Engineer: The target is ribosomal RNA small subunit methyltransferase A: MNLLSVNEIKNLLDKYDSSPSKTMGQNFLIDDFTLNKIIEAAELNPKDTILEIGPGLGGLTKELAQKTKKIIAIEKDNAMVQILKETLKDYKNVEIIHGNALLDTNYSLPTHYKVVANIPYYITSPIIRKFLESANPPESMVLMVQKEVGQRICSSPPNMSLLSVSVQFYAKPKIISYISKKCFWPSPKVDSAIIKIIPFKKSEEISHEKFFKIVKSGFSQPRKQLANNFSKSLKINREKVNLWLLKNTTNPKQRAETLSIEDWKNLANSYQHP

The starting design is a 77-residue minibinder: MKPIEEMTREELIEELRKLYKGNGGEYSMEMDIAFEAIDEAMDKGEPEEDILEKLRPYLRLYRELYKEVLKKRREAQ

This is the structural model for those sequences.
């Protein structure tokens, strides 16, 4: 069975009285070169355990299973779970879990694992943050996301966003490849990107609550200057805000998007709550 | 309850803001990130249907997350 063939995919879905769900963002990868780029980016070893989120029909899952020790595949759609029992029946190292990767906490992961996912784009940030904030973060995450989302995650000054800071505080993201919407059936409205996220090995010395309090304050009005946002949001006198920013080599006229992660850490570490 | 596909942009945003307040801080960063994406799309003048296609999945997600928050609160009592 060729799970990259649109006709074979349609026949399989018809067999189970199913169709691609728009509300679950089901777009099946149908391009072999793209599949191989995901596999290469994952840097698989025969001893690896892989958590695959949203395996769909199991096309990528088959390739992962041939190159790794174990696959844990979490699928929300019951119809896809039933199909996966057929498409993955010959792979003894695959565990299929009917569940929600974002909400569920009862699946066991080893200390060392990698995440691979082709997931609905609107859960990209919640999924990434869940795993990055975990007591047991993965060695790496290889994700298929919307092109624009991937670009925001991987952006650098002067084009930072809440999204880019929220990921880069915990990890180093990188765009691996841009992927045409034509590589999927049904075709999504926009192109995609393969991104790779490698969590830092050390926990941060600053609490994430303090860090993100300052970051969210700085981004509170994205078209306004940092000094305005901090003064209004943190309720601090403007002259004190200017002094605080200048002590951290930050121009009070700068916007949040121009600051690096290190700039944000310096500001958060020096913040004095009145 | 009105189907999400029939809701206006203003209705979708109002519902999301109600969920944001009702979640008691749960998922607040993720919701701030979602609003950032929506605000940028509107500032760029993206077509109305493209803005709606961003809003609808966020509302579906945050309704589901809100139900989970309420479930956890009941179990903690």

Where do they meet?

Analyst: Every structure and outcome here is computed, not measured. On binder helix 2, M29, I33 and E36 gather around target L162, while charged side chains pair with target R129, E148, R152, K216 and R223. Binder helix 3 lies against target Y122, L102 and L103.

Engineer: With the start as our working design, should I expect E36->R/D43->Q/E53->Y to boost binding?

Analyst: No, expect a steep decline. Binder E36 originally hydrogen-bonds to the backbone of target L162, D43 pairs with target R223, and E53 grazes target K189. The variant has no reliable placement. Removing acids beside a basic surface may be the cause, but no single change can be blamed.

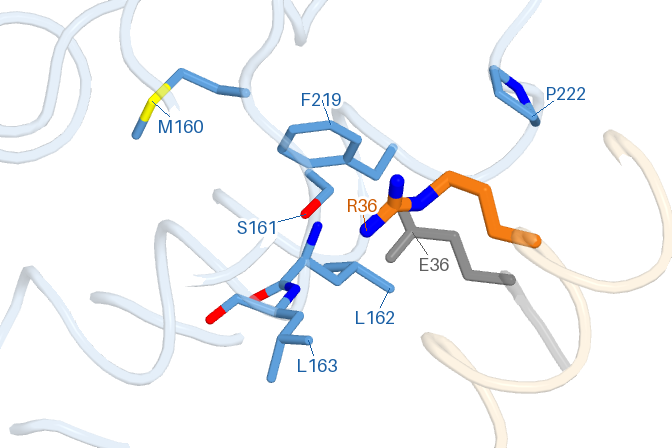
E36->R overlaid on the earlier pose near target S161, L162 and L163, with the old side chain gray, the new one orange and target residues blue. Throughout, dashed lines are the polar contacts of just the one model drawn; the text goes by what most predictions agree on, which may be fewer bonds.

Engineer: Is L65->D expected to increase affinity?

Analyst: No, a large decrease is expected. Binder L65 rests against target L102 and L103, and with aspartate there, no dependable pose emerges. A carboxylate probably pays heavily for shedding water beside those leucines.

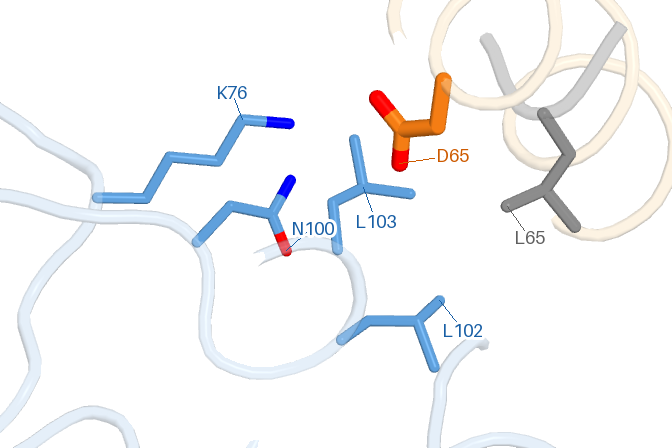
L65->D beside target L102 and L103.

Engineer: Does M29->F show enhanced affinity over the working design?

Analyst: No, predicted affinity is diminished. Binder M29 nestles among target R129, L162, F212 and K216. Phenylalanine keeps those neighbours and adds target S166, so the contacts alone don't explain the loss. A rigid ring may fit less comfortably than flexible methionine.

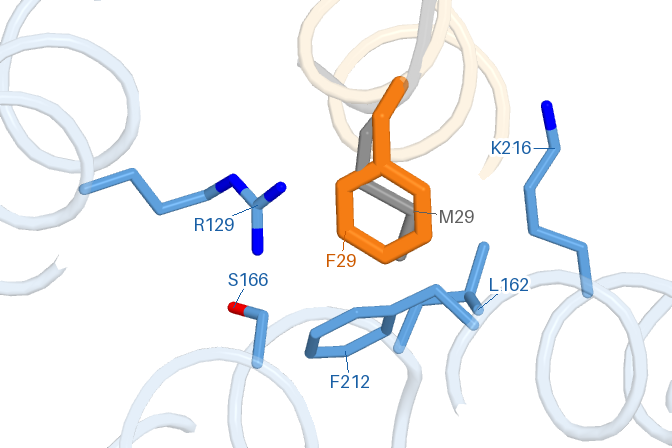
M29->F among target R129, L162, S166, F212 and K216.

Engineer: Is E36->F/E40->Q/L61->I a poorer binder than the working design?

Analyst: Yes, it is predicted to be far poorer. The changes remove binder E36's hydrogen bond to the target backbone and E40's salt bridge to target R152, and reshape the side chain touching target Y122 and I123. The new pose is too uncertain to read, and the effects can't be separated.

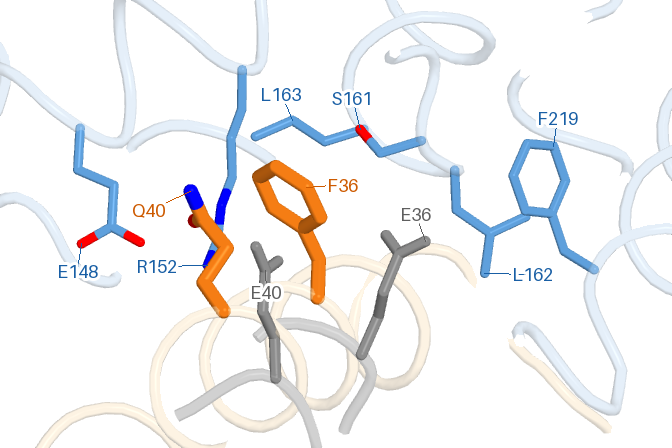
E36->F/E40->Q overlaid on the earlier pose near target E148, R152 and L162.

Engineer: M29->Y: good idea or bad idea for binding?

Analyst: Neither, really. Modelled binding holds steady. Tyrosine keeps methionine's neighbours, reaches target S166 and V215, and hydrogen-bonds to the backbone of target L162, while binder E30 stops packing against target R129. The hydroxyl's bond may repay the cost of fitting a ring, which phenylalanine cannot do. M29 stays.

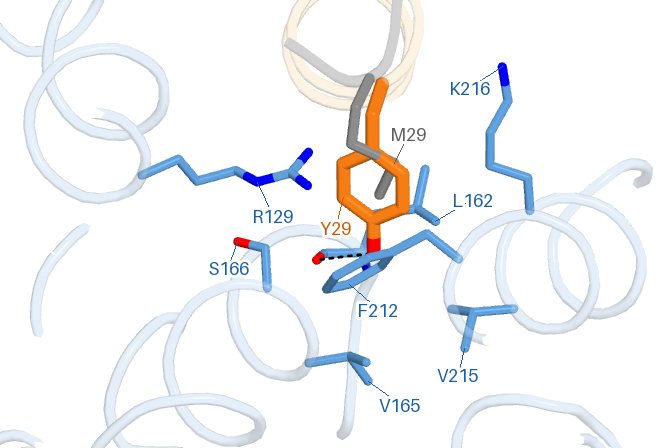
M29->Y among target L162, S166, F212 and V215.

Engineer: Does A37->E reduce the binder's affinity?

Analyst: No, it raises predicted affinity, and E37 joins the working design. Alanine only grazes target R152, and glutamate only grazes target Y121 and R152, so no firm contact explains the gain. Longer-range attraction to the arginine is plausible.

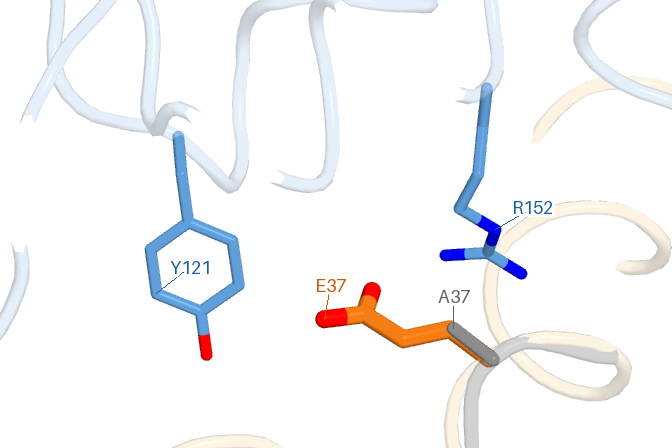
A37->E near target Y121 and R152.

Engineer: Should I expect P57->D to boost binding?

Analyst: No, expect about the same. Either residue leans on target Y122 from binder helix 3. Aspartate gains a hydrogen bond to target Y121, but binder E53's backbone loses its bond to that residue, perhaps an even trade. The working design keeps P57.

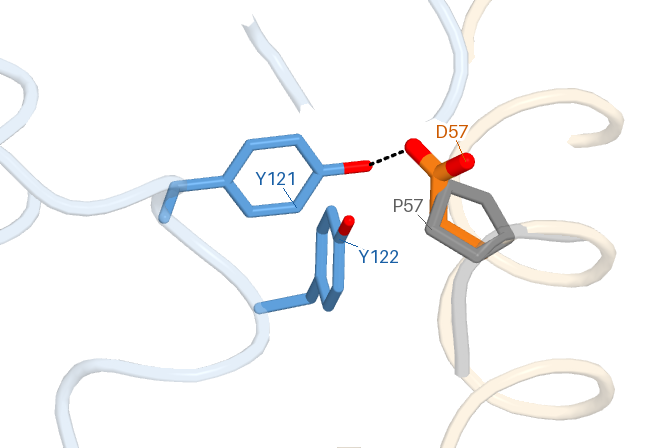
P57->D beside target Y121 and Y122.

Engineer: Is R74->K expected to increase affinity?

Analyst: No, no real difference is expected. Binder position 74 lies near the end of helix 3, where neither side chain holds a lasting contact with the target, and the charge is preserved. R74 stays.

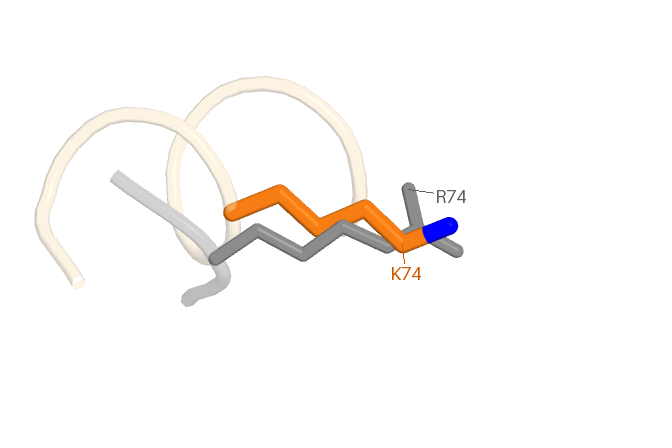
R74->K, with no target residue near enough to draw.

Engineer: Does P57->D/L65->V/E68->H show enhanced affinity over the working design?

Analyst: Yes, predicted affinity is enhanced, and all three changes carry forward. Binder position 57 still meets target Y122, and 68 still meets target L103. Binder V65 only skims L103, where leucine packed against both target leucines, and binder E53 loses its backbone bond to target Y121.

Those contacts don't explain the gain. P57->D was neutral alone, which points to the other changes or to the combination. Valine also suggests that aspartate's trouble at 65 was charge more than lost bulk.

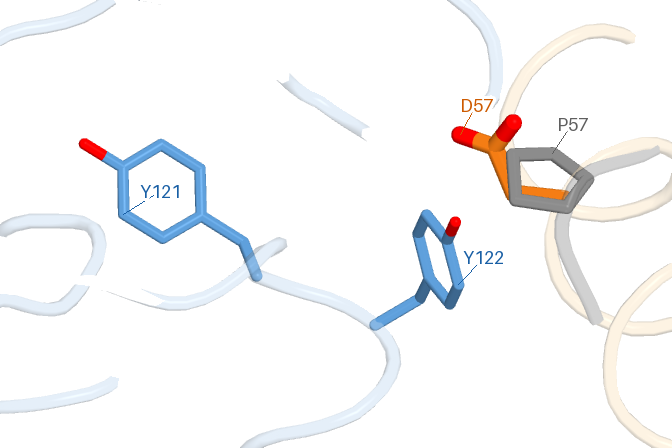
P57->D, one of this variant's changes, near target Y121 and Y122.

Engineer: Is E30->R/D32->N/E53->R a poorer binder than the working design?

Analyst: Yes, far poorer in the prediction. Binder E30's salt bridge to target R129 becomes a meeting of like charges, although R30 pairs with target E133. Binder N32 gives up aspartate's bridge to target K216. Binder position 53, formerly just brushing target K22, now hydrogen-bonds to target Y121 but puts a positive charge near target K189. Together, repulsion and lost pairings probably outweigh the new bonds.

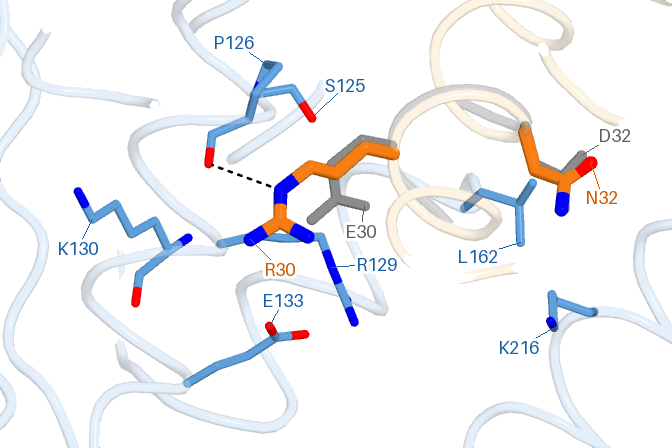
E30->R/D32->N near target R129, E133 and K216.

Engineer: E53->Q: good idea or bad idea?

Analyst: Neither. Computed binding holds steady. A glancing contact with target K22 gives way to one with target Y121, so this charge seems to matter little. E53 stays.

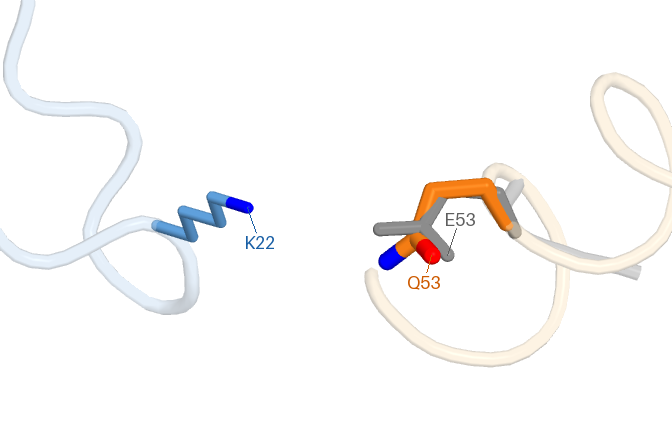
E53->Q near target K22.

Engineer: Does I33->K/D43->S/E64->Y reduce affinity?

Analyst: Yes, predicted affinity falls sharply. Binder I33 normally sits against target S125, L162 and L163, and D43 pairs with target R223. Binder E64 bridges to target K76 and hydrogen-bonds to target N100. The variant finds no convincing pose. Burying lysine among leucines could be costly, but so could losing the salt bridges.

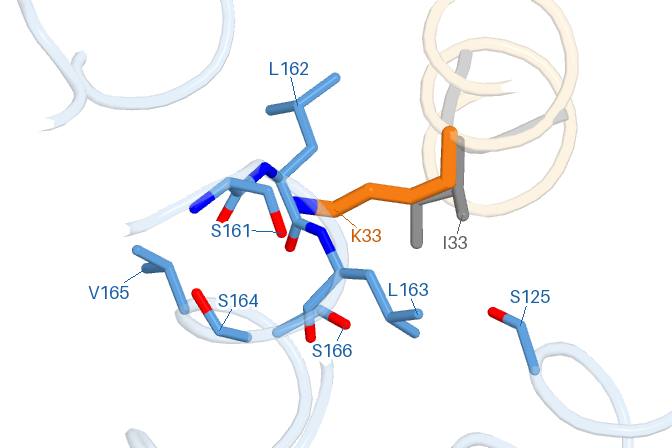
I33->K overlaid on the earlier pose near target S125, L162 and L163.

Engineer: Should I expect E36->V/K44->Y/E53->H to boost binding?

Analyst: No, expect a decline. Binder V36 still touches target L162 but cannot make glutamate's hydrogen bonds to the backbone of target L162 and L163. Binder position 44 trades its bridge to target E148 for packing against target R223, and H53 loses even the faint contact with target K22.

Elsewhere, binder D32 and E40 gain packing, but S28, D43 and D50 lose their links to target K216, R223 and K189, respectively. The added packing apparently fails to replace the polar bonds.

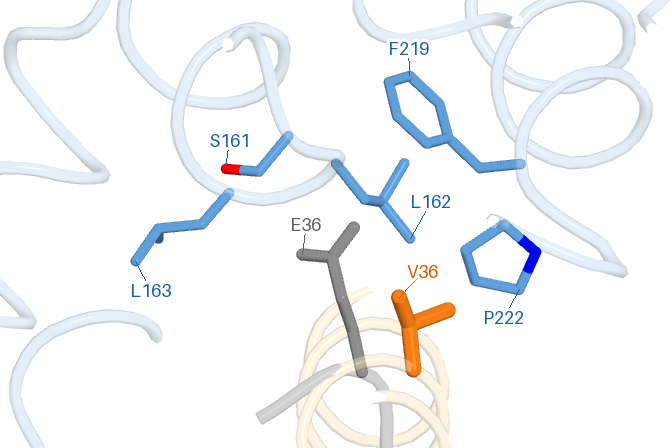
E36->V beside target S161, L162 and L163.

Engineer: Is E36->S/D39->M/D43->Y expected to increase affinity?

Analyst: No, a large decrease is expected. Binder S36 touches target L162 without glutamate's backbone bonds, probably because it is too short. Binder position 39 hardly reaches target P222 either way, and Y43 lies against target P222 and R223 in place of the salt bridge.

Binder E37 now pairs with target R152 and D32 packs against target K216, but binder S28, I33 and D50 lose contact with target K216, S125 and K189, respectively. The damage may be shared among the changes.

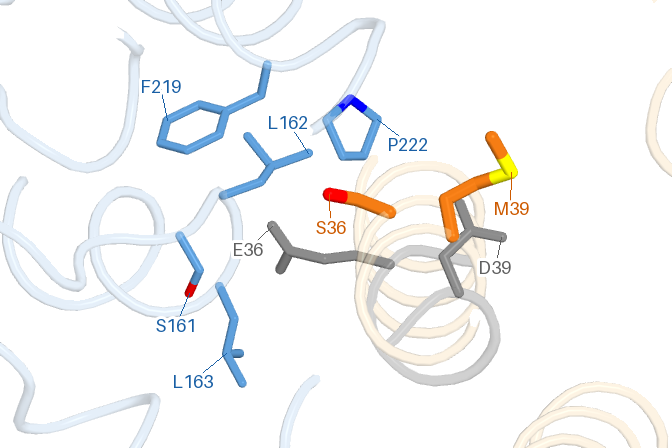
E36->S/D39->M near target L162, L163 and P222.

Engineer: Which design comes out best?

Analyst: The one carrying A37->E/P57->D/L65->V/E68->H, which has a confidently modelled interface and is predicted to bind better than the start: MKPIEEMTREELIEELRKLYKGNGGEYSMEMDIAFEEIDEAMDKGEPEEDILEKLRDYLRLYREVYKHVLKKRREAQ

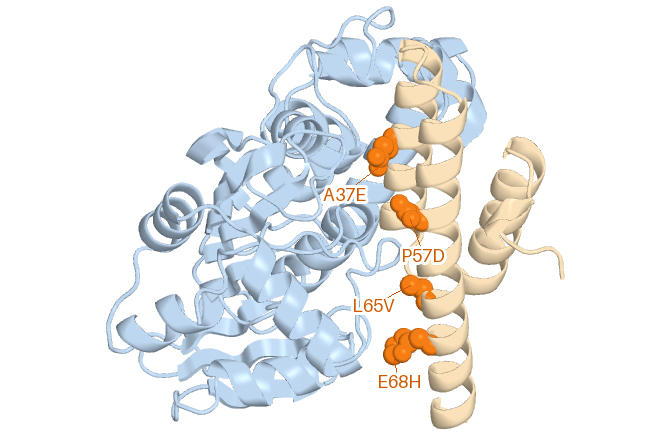
The final complex, with the target pale blue, the binder pale orange and the side chains that differ from the start as orange spheres.

Engineer: What does this target want from a binder?

Analyst: The predictions favor nonpolar packing surrounded by acids. On binder helix 2, that means I33 against target L162 and L163, and methionine or tyrosine over phenylalanine at 29. Binder E36 bonds to the target backbone, while E30, D32, E40 and D43 meet basic target residues and K44 meets target E148. I33 and these charged residues were changed only in groups, so their individual worth is inferred. Glutamate at 37 is the only gain traced to a single change.

On binder helix 3, they favor Y58 and L61 against target Y122, E64 by target K76 and N100, and D57, V65 and H68 as a set. Binder positions 53 and 74 tolerate conservative swaps. The predictions disfavor aspartate at 65, and combinations that strip away E36's hydrogen bonds, break salt bridges or aim positive charge at the target's basic surface.